# Nanobody design against a bacterial AMP-binding enzyme C-terminal domain-containing protein

The starting design was a nanobody (VHH) that sat against a helical stretch and neighbouring loops of the target, a bacterial AMP-binding enzyme C-terminal domain-containing protein. All structures and binding effects described here were computed, not measured.

Target sequence: MIISGGENIHPVEIEDVLARHAGVKDVAVIGEPDEKWGERVVAFVVPASALTADALDQHCRASGDLANFKRPRRFVFVAAIPKTASGKILRRLLRHGQYTEVRP

Starting design: QVQLQESGGGLVQAGGSLRLSCAASGSVSSIDMTGWYRQAPGKEREFVAAIISGGSTFYADSVKGRFTISRDNAKNTVYLQMNSLKPEDTAVYYCAVLLVGDDDPEYWGQGTQVTVSS

A model of the two together, with the target as the first chain:
């Protein structure tokens, strides 16, 4: 759970919205420290095709399912999301910088 | 519930090597990830290395190429081989486990002191 500006944000809610975009192969959402809000939303995206942060932001805005404070403030394009053998996202490894950034 | 016993810390000269051990007992079949963390005086605890149940390994940039994490499933023990040690590696080293269903490590060892002299 992410807490931003005193609001509770569940990563899965945002991940579900982002996963609907055809250019998204895989996604994981975390909170990162922010001086103003406590935490801000960051999305890690494995692209399936050419993809931009602006396209994903427009997708989130168009969905109608996310309040403004829940939309990611930053998108990071990565080669893979670290997971257990059972498929559980290891968000703490993302917080520890354990990913390879790519150009979408 | 899981119990963790760390060992292998000590004093070593720069350029030297140490091997840390983290022996786990109890509900060991539930372990998804075992990680090593370290904390130097006055600093936040930082990630060093991890090994997950599928065998994949992860390393902080500061230790990549010098440290190797490995697991002996027969002994329920995770090792951290630390080579080419530097004074900035001086810290208390903690092992921690993430169990199936958990988001954060719930079980931490007591820590073992590693001191690297110049």
């Amino acid at each position: 759970m992410i807490i931003s500006g005193g609001e509770n944000i569940h990563p899965v809610e945002i991940e579900d919205v982002l996963a609907r975009h055809a250019g998204v192969k895989d996604v994981a959402v975390i909170g990162e420290p922010d001086e103003k809000w406590g935490e801000r939303v960051v999305a890690f995206v494995v692209p399936a095709s050419a993809l931009t942060a602006d396209a994903l932001d427009q997708h989130c805005r168009a969905s109608g399912d996310l309040a403004n404070f829940k939309r990611p403030r930053r998108f990071v394009f990565v080669a893979a999301i670290p997971k257990t053998a059972s498929g559980k996202i290891l968000r703490r490894l993302l917080r520890h910088g354990q990913y390879t950034e790519v150009r979408p | 519930q899981v119990q963790l016993q760390e060992s292998g810390g000590g004093l070593v000269q720069a350029g030297g090597s140490l091997r840390l051990s983290c022996a786990a007992s109890g509900s060991v079949s539930s372990i998804d990830m075992t990680g090593w963390y370290r904390q130097a005086p006055g600093k936040e605890r930082e990630f060093v290395a991890a090994i997950i149940s599928g065998g994949s390994t992860f390393y902080a940039d500061s230790v990549k190429g010098r440290f190797t994490i490995s697991r002996d499933n027969a002994k329920n023990t995770v090792y951290l081989q630390m080579n080419s040690l530097k004074p900035e590696d001086t810290a208390v080293y903690y092992c921690a486990v993430l169990l199936v269903g958990d988001d954060d490590p719930e079980y931490w060892g007591q820590g073992t002191q590693v001191t690297v002299s110049s």

Residues are numbered sequentially along each chain, not by an antibody scheme. The binder's framework residues Y37 and F47 lay against target H96, with Y37 hydrogen bonding to it and F47 also reaching L93 and Q98. In CDR1, D32 touched target T84 and M33 touched L93. In CDR2, I52 met target L90, F58 rested on P82, L93 and Q98, and the Y59 backbone hydrogen bonded to Q98. In CDR3, the D102 backbone bonded to target K88, D104 formed salt bridges with R92 and R95, and P105 leaned on R92.

1. With G54T in place, the binder was predicted to match the starting design. This CDR2 glycine had only grazed target A85, whereas threonine packed against it. Binder D104 lost its packing and salt bridge with target R92, which may have cancelled the gain. The mutation was not kept.

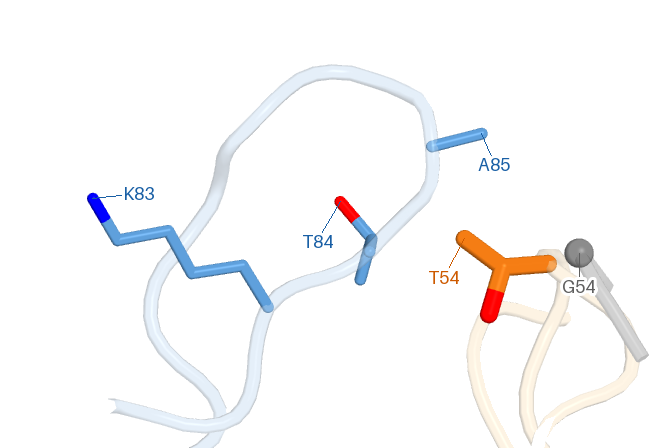
G54T beside target K83, T84 and A85, with the old side chain gray, the new one orange and target residues blue. Each close-up shows one of several predicted models, with close polar atoms joined by dashes; some don't hold up in repeat predictions, and the text doesn't count them.

2. When F58D was made, predicted recognition of the target deteriorated sharply. The CDR2 phenylalanine had covered target P82, L93 and Q98, and with aspartate no reliable pose emerged. A small charged group was probably a poor substitute for a ring on this largely nonpolar patch.

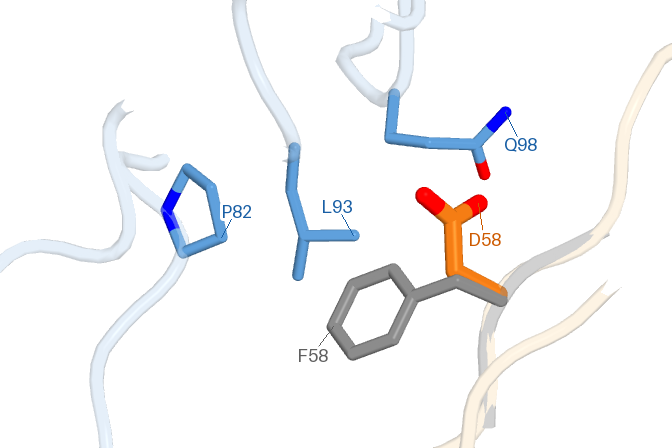
F58D laid onto the earlier design's pose, with target P82, L93 and Q98.

3. Once I52A was introduced, modelled binding became much weaker. Isoleucine had pressed against target L90, and the alanine variant could not be placed with confidence. A lone methyl group presumably left too much of that hydrophobic contact unfilled.

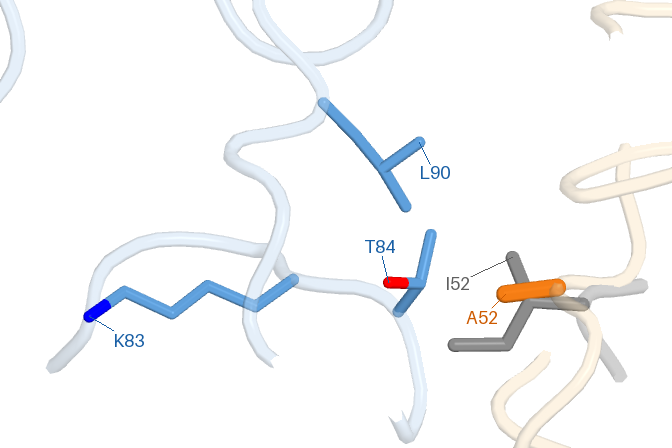
I52A near target K83, T84 and L90.

4. With G101S, the binder appeared in the model to equal the running best. Both residues at this CDR3 position merely brushed target K88, so the hydroxyl added no evident contact. Binder D32 stopped packing against target T84 at little apparent cost. The starting design remained the running best.

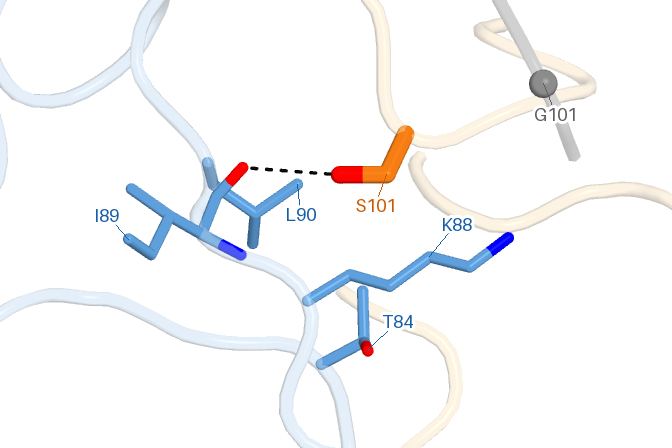
G101S with target T84, K88, I89 and L90, the old binder laid onto the new pose.

5. When I52V+S53D was made, predicted recognition improved. Valine kept the isoleucine's contact with target L90 and also met T84, suggesting that a slightly smaller branched side chain still filled the site. D53, like the serine before it, hardly reached target A85. The gain could not be assigned to either mutation alone, and both were carried forward.

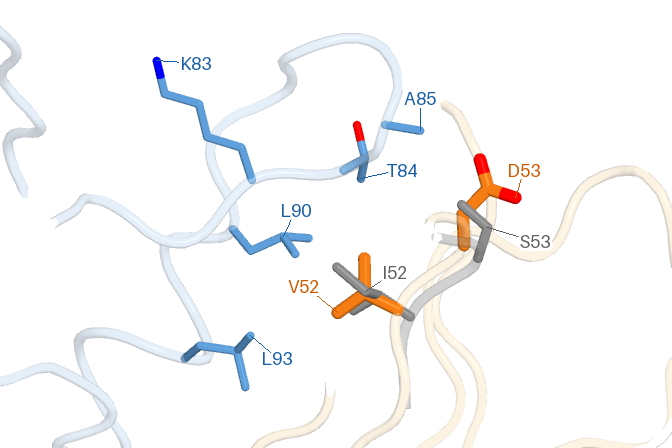
I52V+S53D with target K83, T84, A85, L90 and L93.

6. Once G54T was introduced into this new background, modelled binding strengthened. Where glycine had skimmed target A85, threonine packed against both T84 and A85. Binder D53 now also rested on those two residues and hydrogen bonded to the A85 backbone. The same mutation had been neutral in variant 1, so its value seemed to depend on its CDR2 neighbours. It joined the running best.

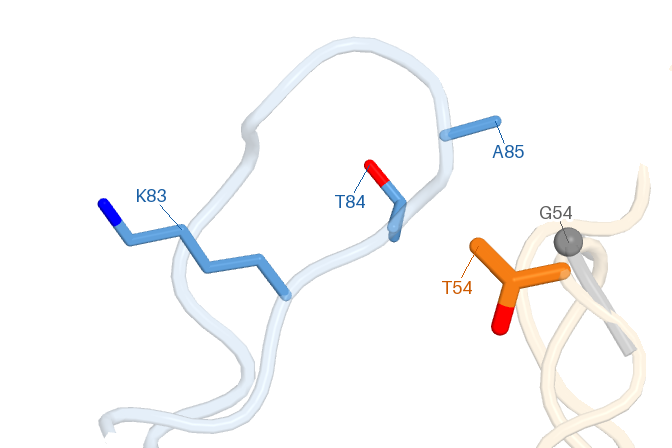
G54T next to target K83, T84 and A85.

7. With F58L+L99A, the binder was predicted to fall far short of the running best. The pose shifted, and L58 lay on target R92, H96 and Q98, having left P82 and L93. In CDR3, L99 had made a backbone hydrogen bond to target K88, whereas A99 only grazed R92. Binder M33 and F47 lost target L93, and Y37 lost its hydrogen bond to H96. New contacts from binder D32, T57 and L98 evidently did not compensate. Either mutation could have caused the shift.

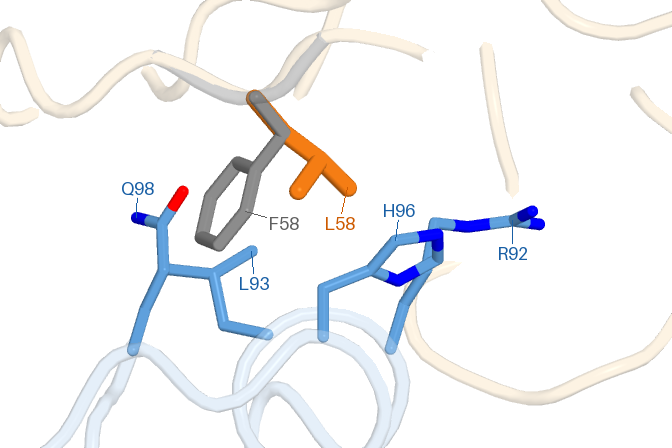
F58L with target R92, L93, H96 and Q98, the old binder laid onto the new pose.

8. When E106K was made, predicted recognition was essentially unaltered. The CDR3 glutamate had packed against target R92 and formed a salt bridge with it, while lysine made no lasting contact. Binder Y37 gained a hydrogen bond to R92 and P105 packed against it, perhaps offsetting the charge reversal. The mutation was not retained.

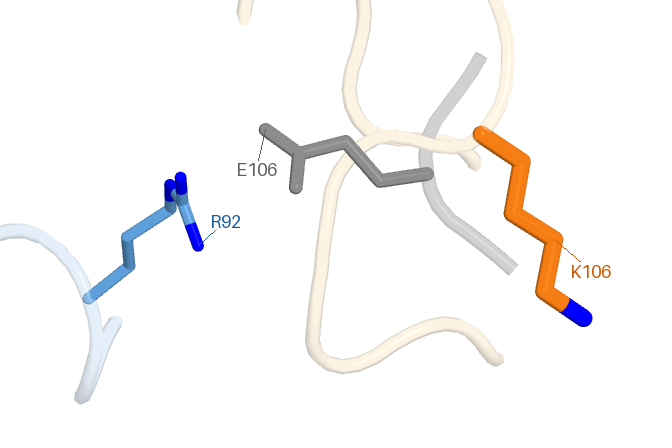
E106K and target R92.

9. Once D53S+F58K was introduced, modelled binding weakened greatly. No dependable pose remained. The pair removed both the aspartate that bonded to the target A85 backbone and the ring that covered P82, L93 and Q98. Lysine plausibly suited that nonpolar patch poorly, although the two effects were not separated.

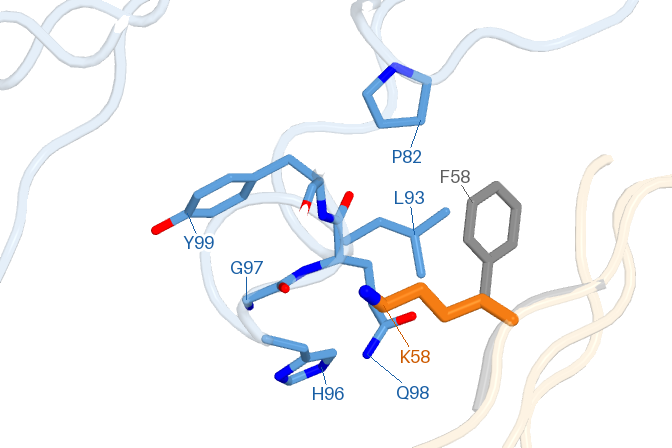
F58K laid onto the earlier design's pose, with target P82, L93, H96, G97, Q98 and Y99.

10. With E106Q, the binder was expected to perform about as well as the running best. Neutral glutamine gave up the salt bridge and packing with target R92 and found no stable partner. Together with variant 8, this suggested that the ion pair was dispensable. E106 stayed.

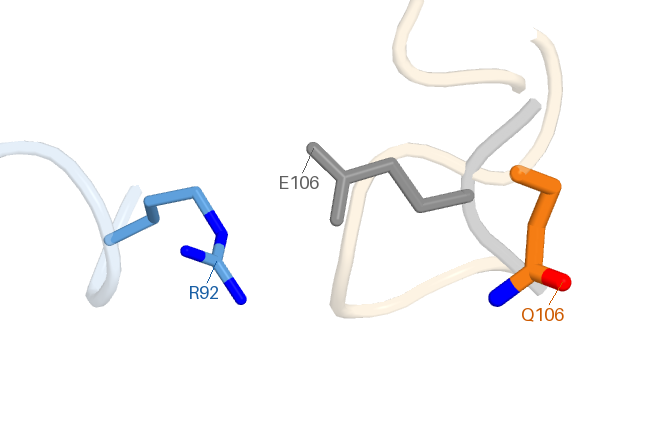
E106Q and target R92.

11. When T54D+F58K was made, predicted recognition deteriorated severely. Threonine had lain on target T84 and A85, and phenylalanine on P82, L93 and Q98. With charges at both packing positions, the model found no convincing pose, and the variant did not reveal which mutation mattered more.

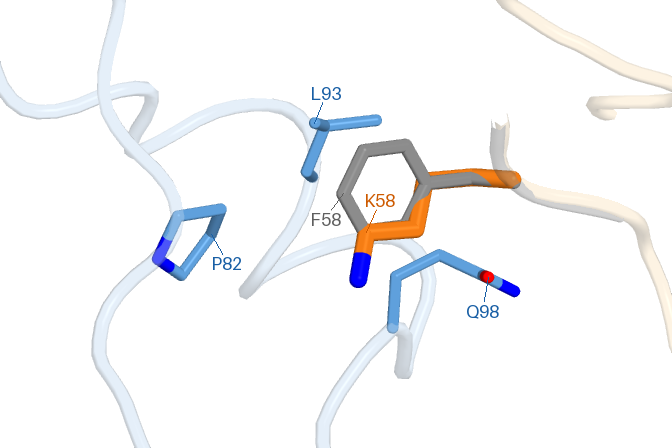
F58K laid onto the earlier design's pose, with target P82, L93 and Q98.

12. Once D53S+T54D was introduced, modelled binding fell steeply. The pair moved the acidic group one place along CDR2, replacing both residues that had held target T84 and A85. No trustworthy pose resulted even though binder F58 was intact, suggesting that the target loop was sensitive to the exact arrangement of these side chains.

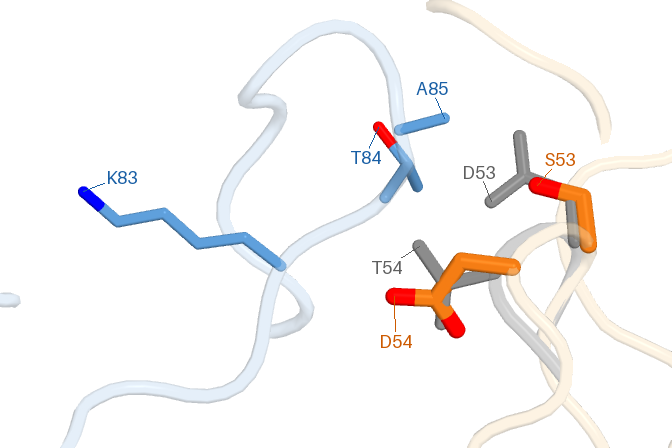
D53S+T54D laid onto the earlier design's pose, with target K83, T84 and A85.

13. With D102N, the binder was predicted to stay level with the running best. The CDR3 aspartate had made only glancing contact with target K88, while asparagine hydrogen bonded to it through its own backbone. Such a bond needs no particular side chain, and the charge here seemed to matter little. The mutation was not adopted.

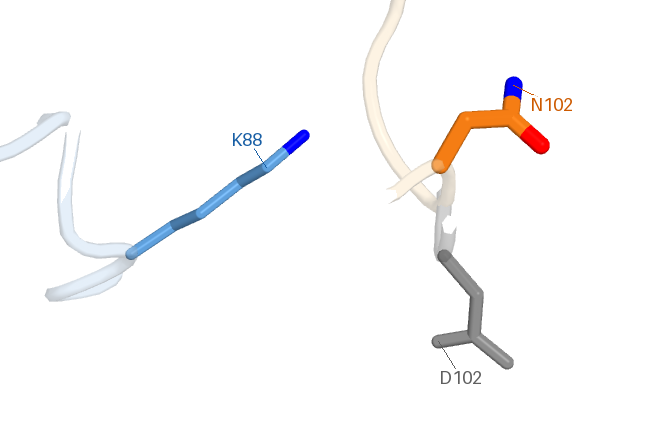
D102N beside target K88.

14. When L99I was made, predicted recognition improved. L99 had formed a backbone hydrogen bond to target K88, yet I99 had no persistent target contact. Instead, binder V100 took over the backbone bond and packed against K88. Binder M33 gained packing with target R92 as E106 lost it. The benefit was probably indirect, with the β-branched isoleucine adjusting the shape of CDR3. This became the running best.

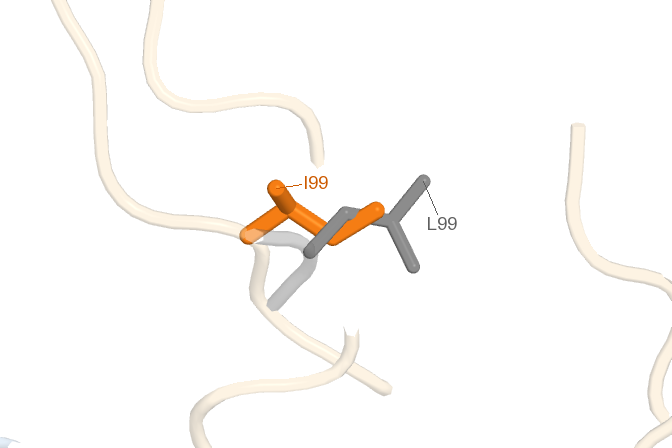
L99I, with no target residue close enough to be drawn.

15. Once T54D was introduced alone, modelled binding weakened markedly. Aspartate kept the threonine's contact with target A85 but lost T84. Binder M33 came away from target L90 and R92, and V100 lost its bond to K88. A second carboxylate beside binder D53, in place of threonine's methyl and hydroxyl, may have unsettled the fit. This mutation might also have sufficed to explain variants 11 and 12.

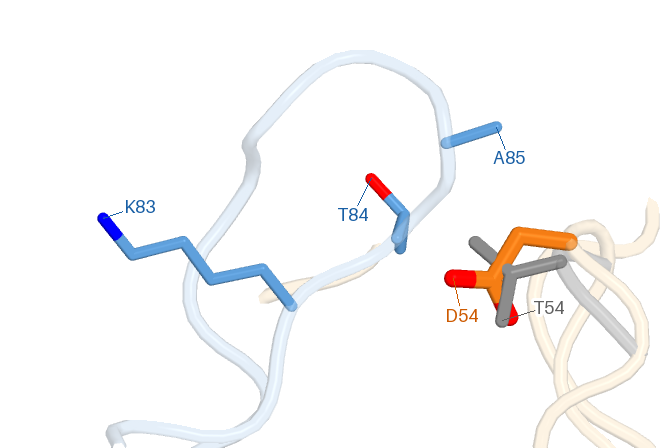
T54D near target K83, T84 and A85.

16. With F58V, the binder was predicted to underperform the running best by a wide margin. Phenylalanine had spanned target L93 and Q98, but valine reached only L93. Binder M33 lost target L90 and V100 lost K88, although D104 gained a salt bridge with R92. Hydrophobicity alone was apparently insufficient without the ring's size and flat shape.

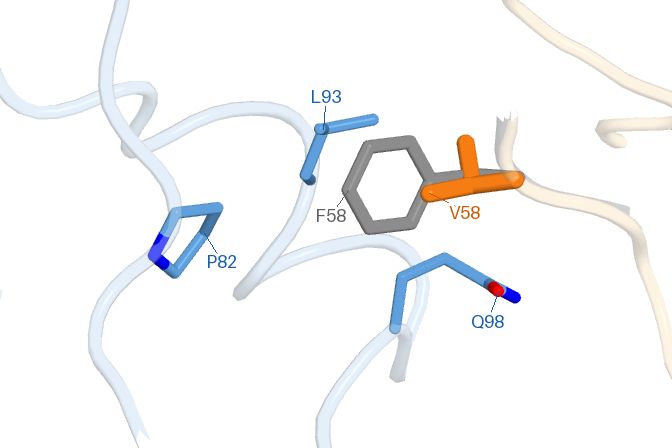
F58V with target P82, L93 and Q98.

17. When D53V was made, predicted recognition dropped drastically. Aspartate had packed against target T84 and A85 and hydrogen bonded to the A85 backbone, and the valine variant had no credible pose. Serine had been tolerated in the starting design, so the likely problem was a branched, nonpolar group facing the target's polar backbone.

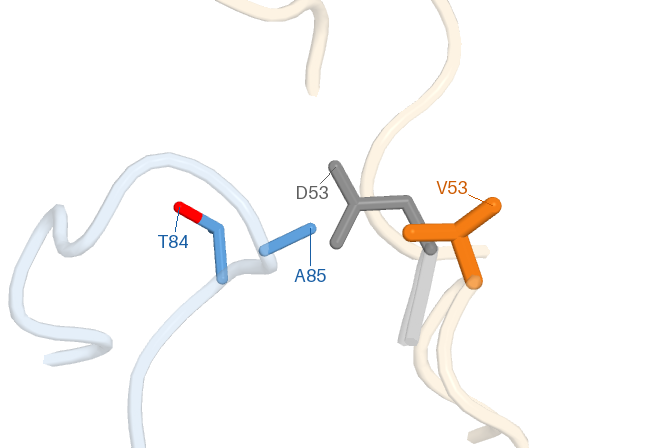
D53V beside target T84 and A85.

18. Once F58V+E106D was introduced, modelled binding was far weaker. V58 again held target L93 without Q98, and the shorter D106 lost the salt bridge to R92. Binder V100 let go of target K88, while D102 gained a salt bridge with R91. F58V alone had produced a large loss, so it was probably the main cause.

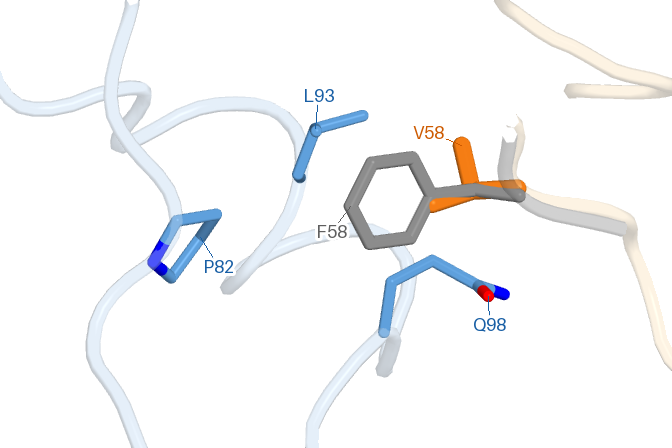
F58V near target P82, L93 and Q98.

19. With L98I+P105I, the binder was predicted to outbind the running best. In CDR3, L98 had scarcely reached target L90 and R92, whereas I98 packed against R92. Neither residue at position 105 held a steady contact. Binder D104 gained a salt bridge with R92 and E106 packed against it, while M33 withdrew from it. CDR3 may have settled more closely around the arginine, but neither mutation was tested alone. Both were kept.

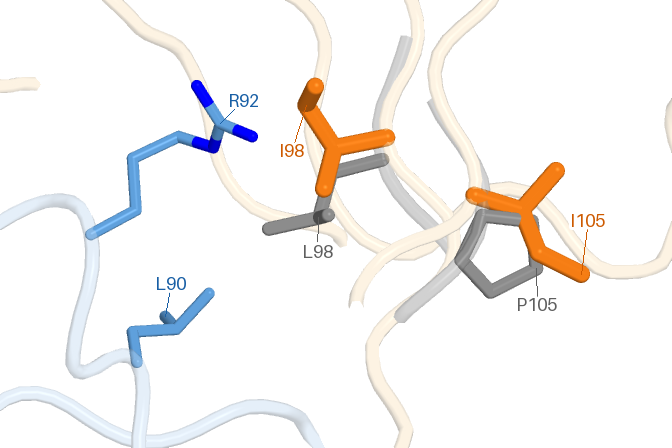
L98I+P105I with target L90 and R92.

Variant 19 was the best overall, carrying I52V+S53D+G54T+L98I+L99I+P105I. It was predicted to bind far better than the starting design, with a confidently modelled interface.

Final design: QVQLQESGGGLVQAGGSLRLSCAASGSVSSIDMTGWYRQAPGKEREFVAAIVDTGSTFYADSVKGRFTISRDNAKNTVYLQMNSLKPEDTAVYYCAVIIVGDDDIEYWGQGTQVTVSS

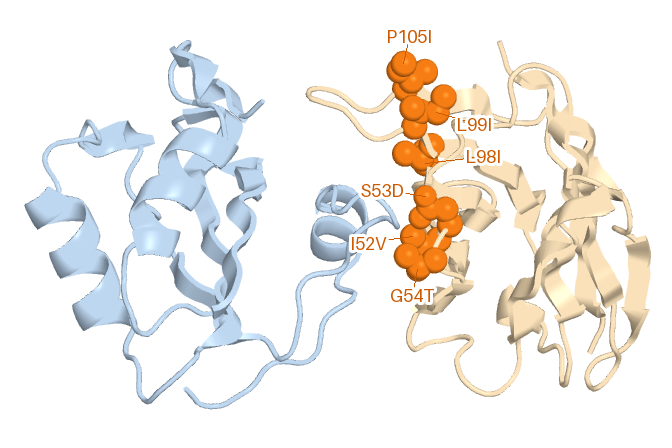
The whole final complex, with the target pale blue, the binder pale orange and the side chains that differ from the start as orange spheres.

The predictions favored a binder anchored by CDR2, with an aromatic ring at position 58 over target P82, L93 and Q98 and a branched hydrophobic residue at 52 against L90. They preferred D53 and T54 together on the target's T84–A85 loop, one bonding to the backbone and both packing against it. Binder M33, Y37 and F47 covered target L90, L93 and H96 in the final model, but were never varied.

In CDR3, the predictions favored isoleucine at 99, where it seemed to help V100 meet target K88, and the isoleucine pair at 98 and 105, with I98 against R92. Binder D104 and E106 formed salt bridges with R92, though the charges at 102 and 106 appeared optional. The choices to avoid, by these predictions, were a smaller or charged residue at 58, alanine at 52, valine at 53 and aspartate at 54.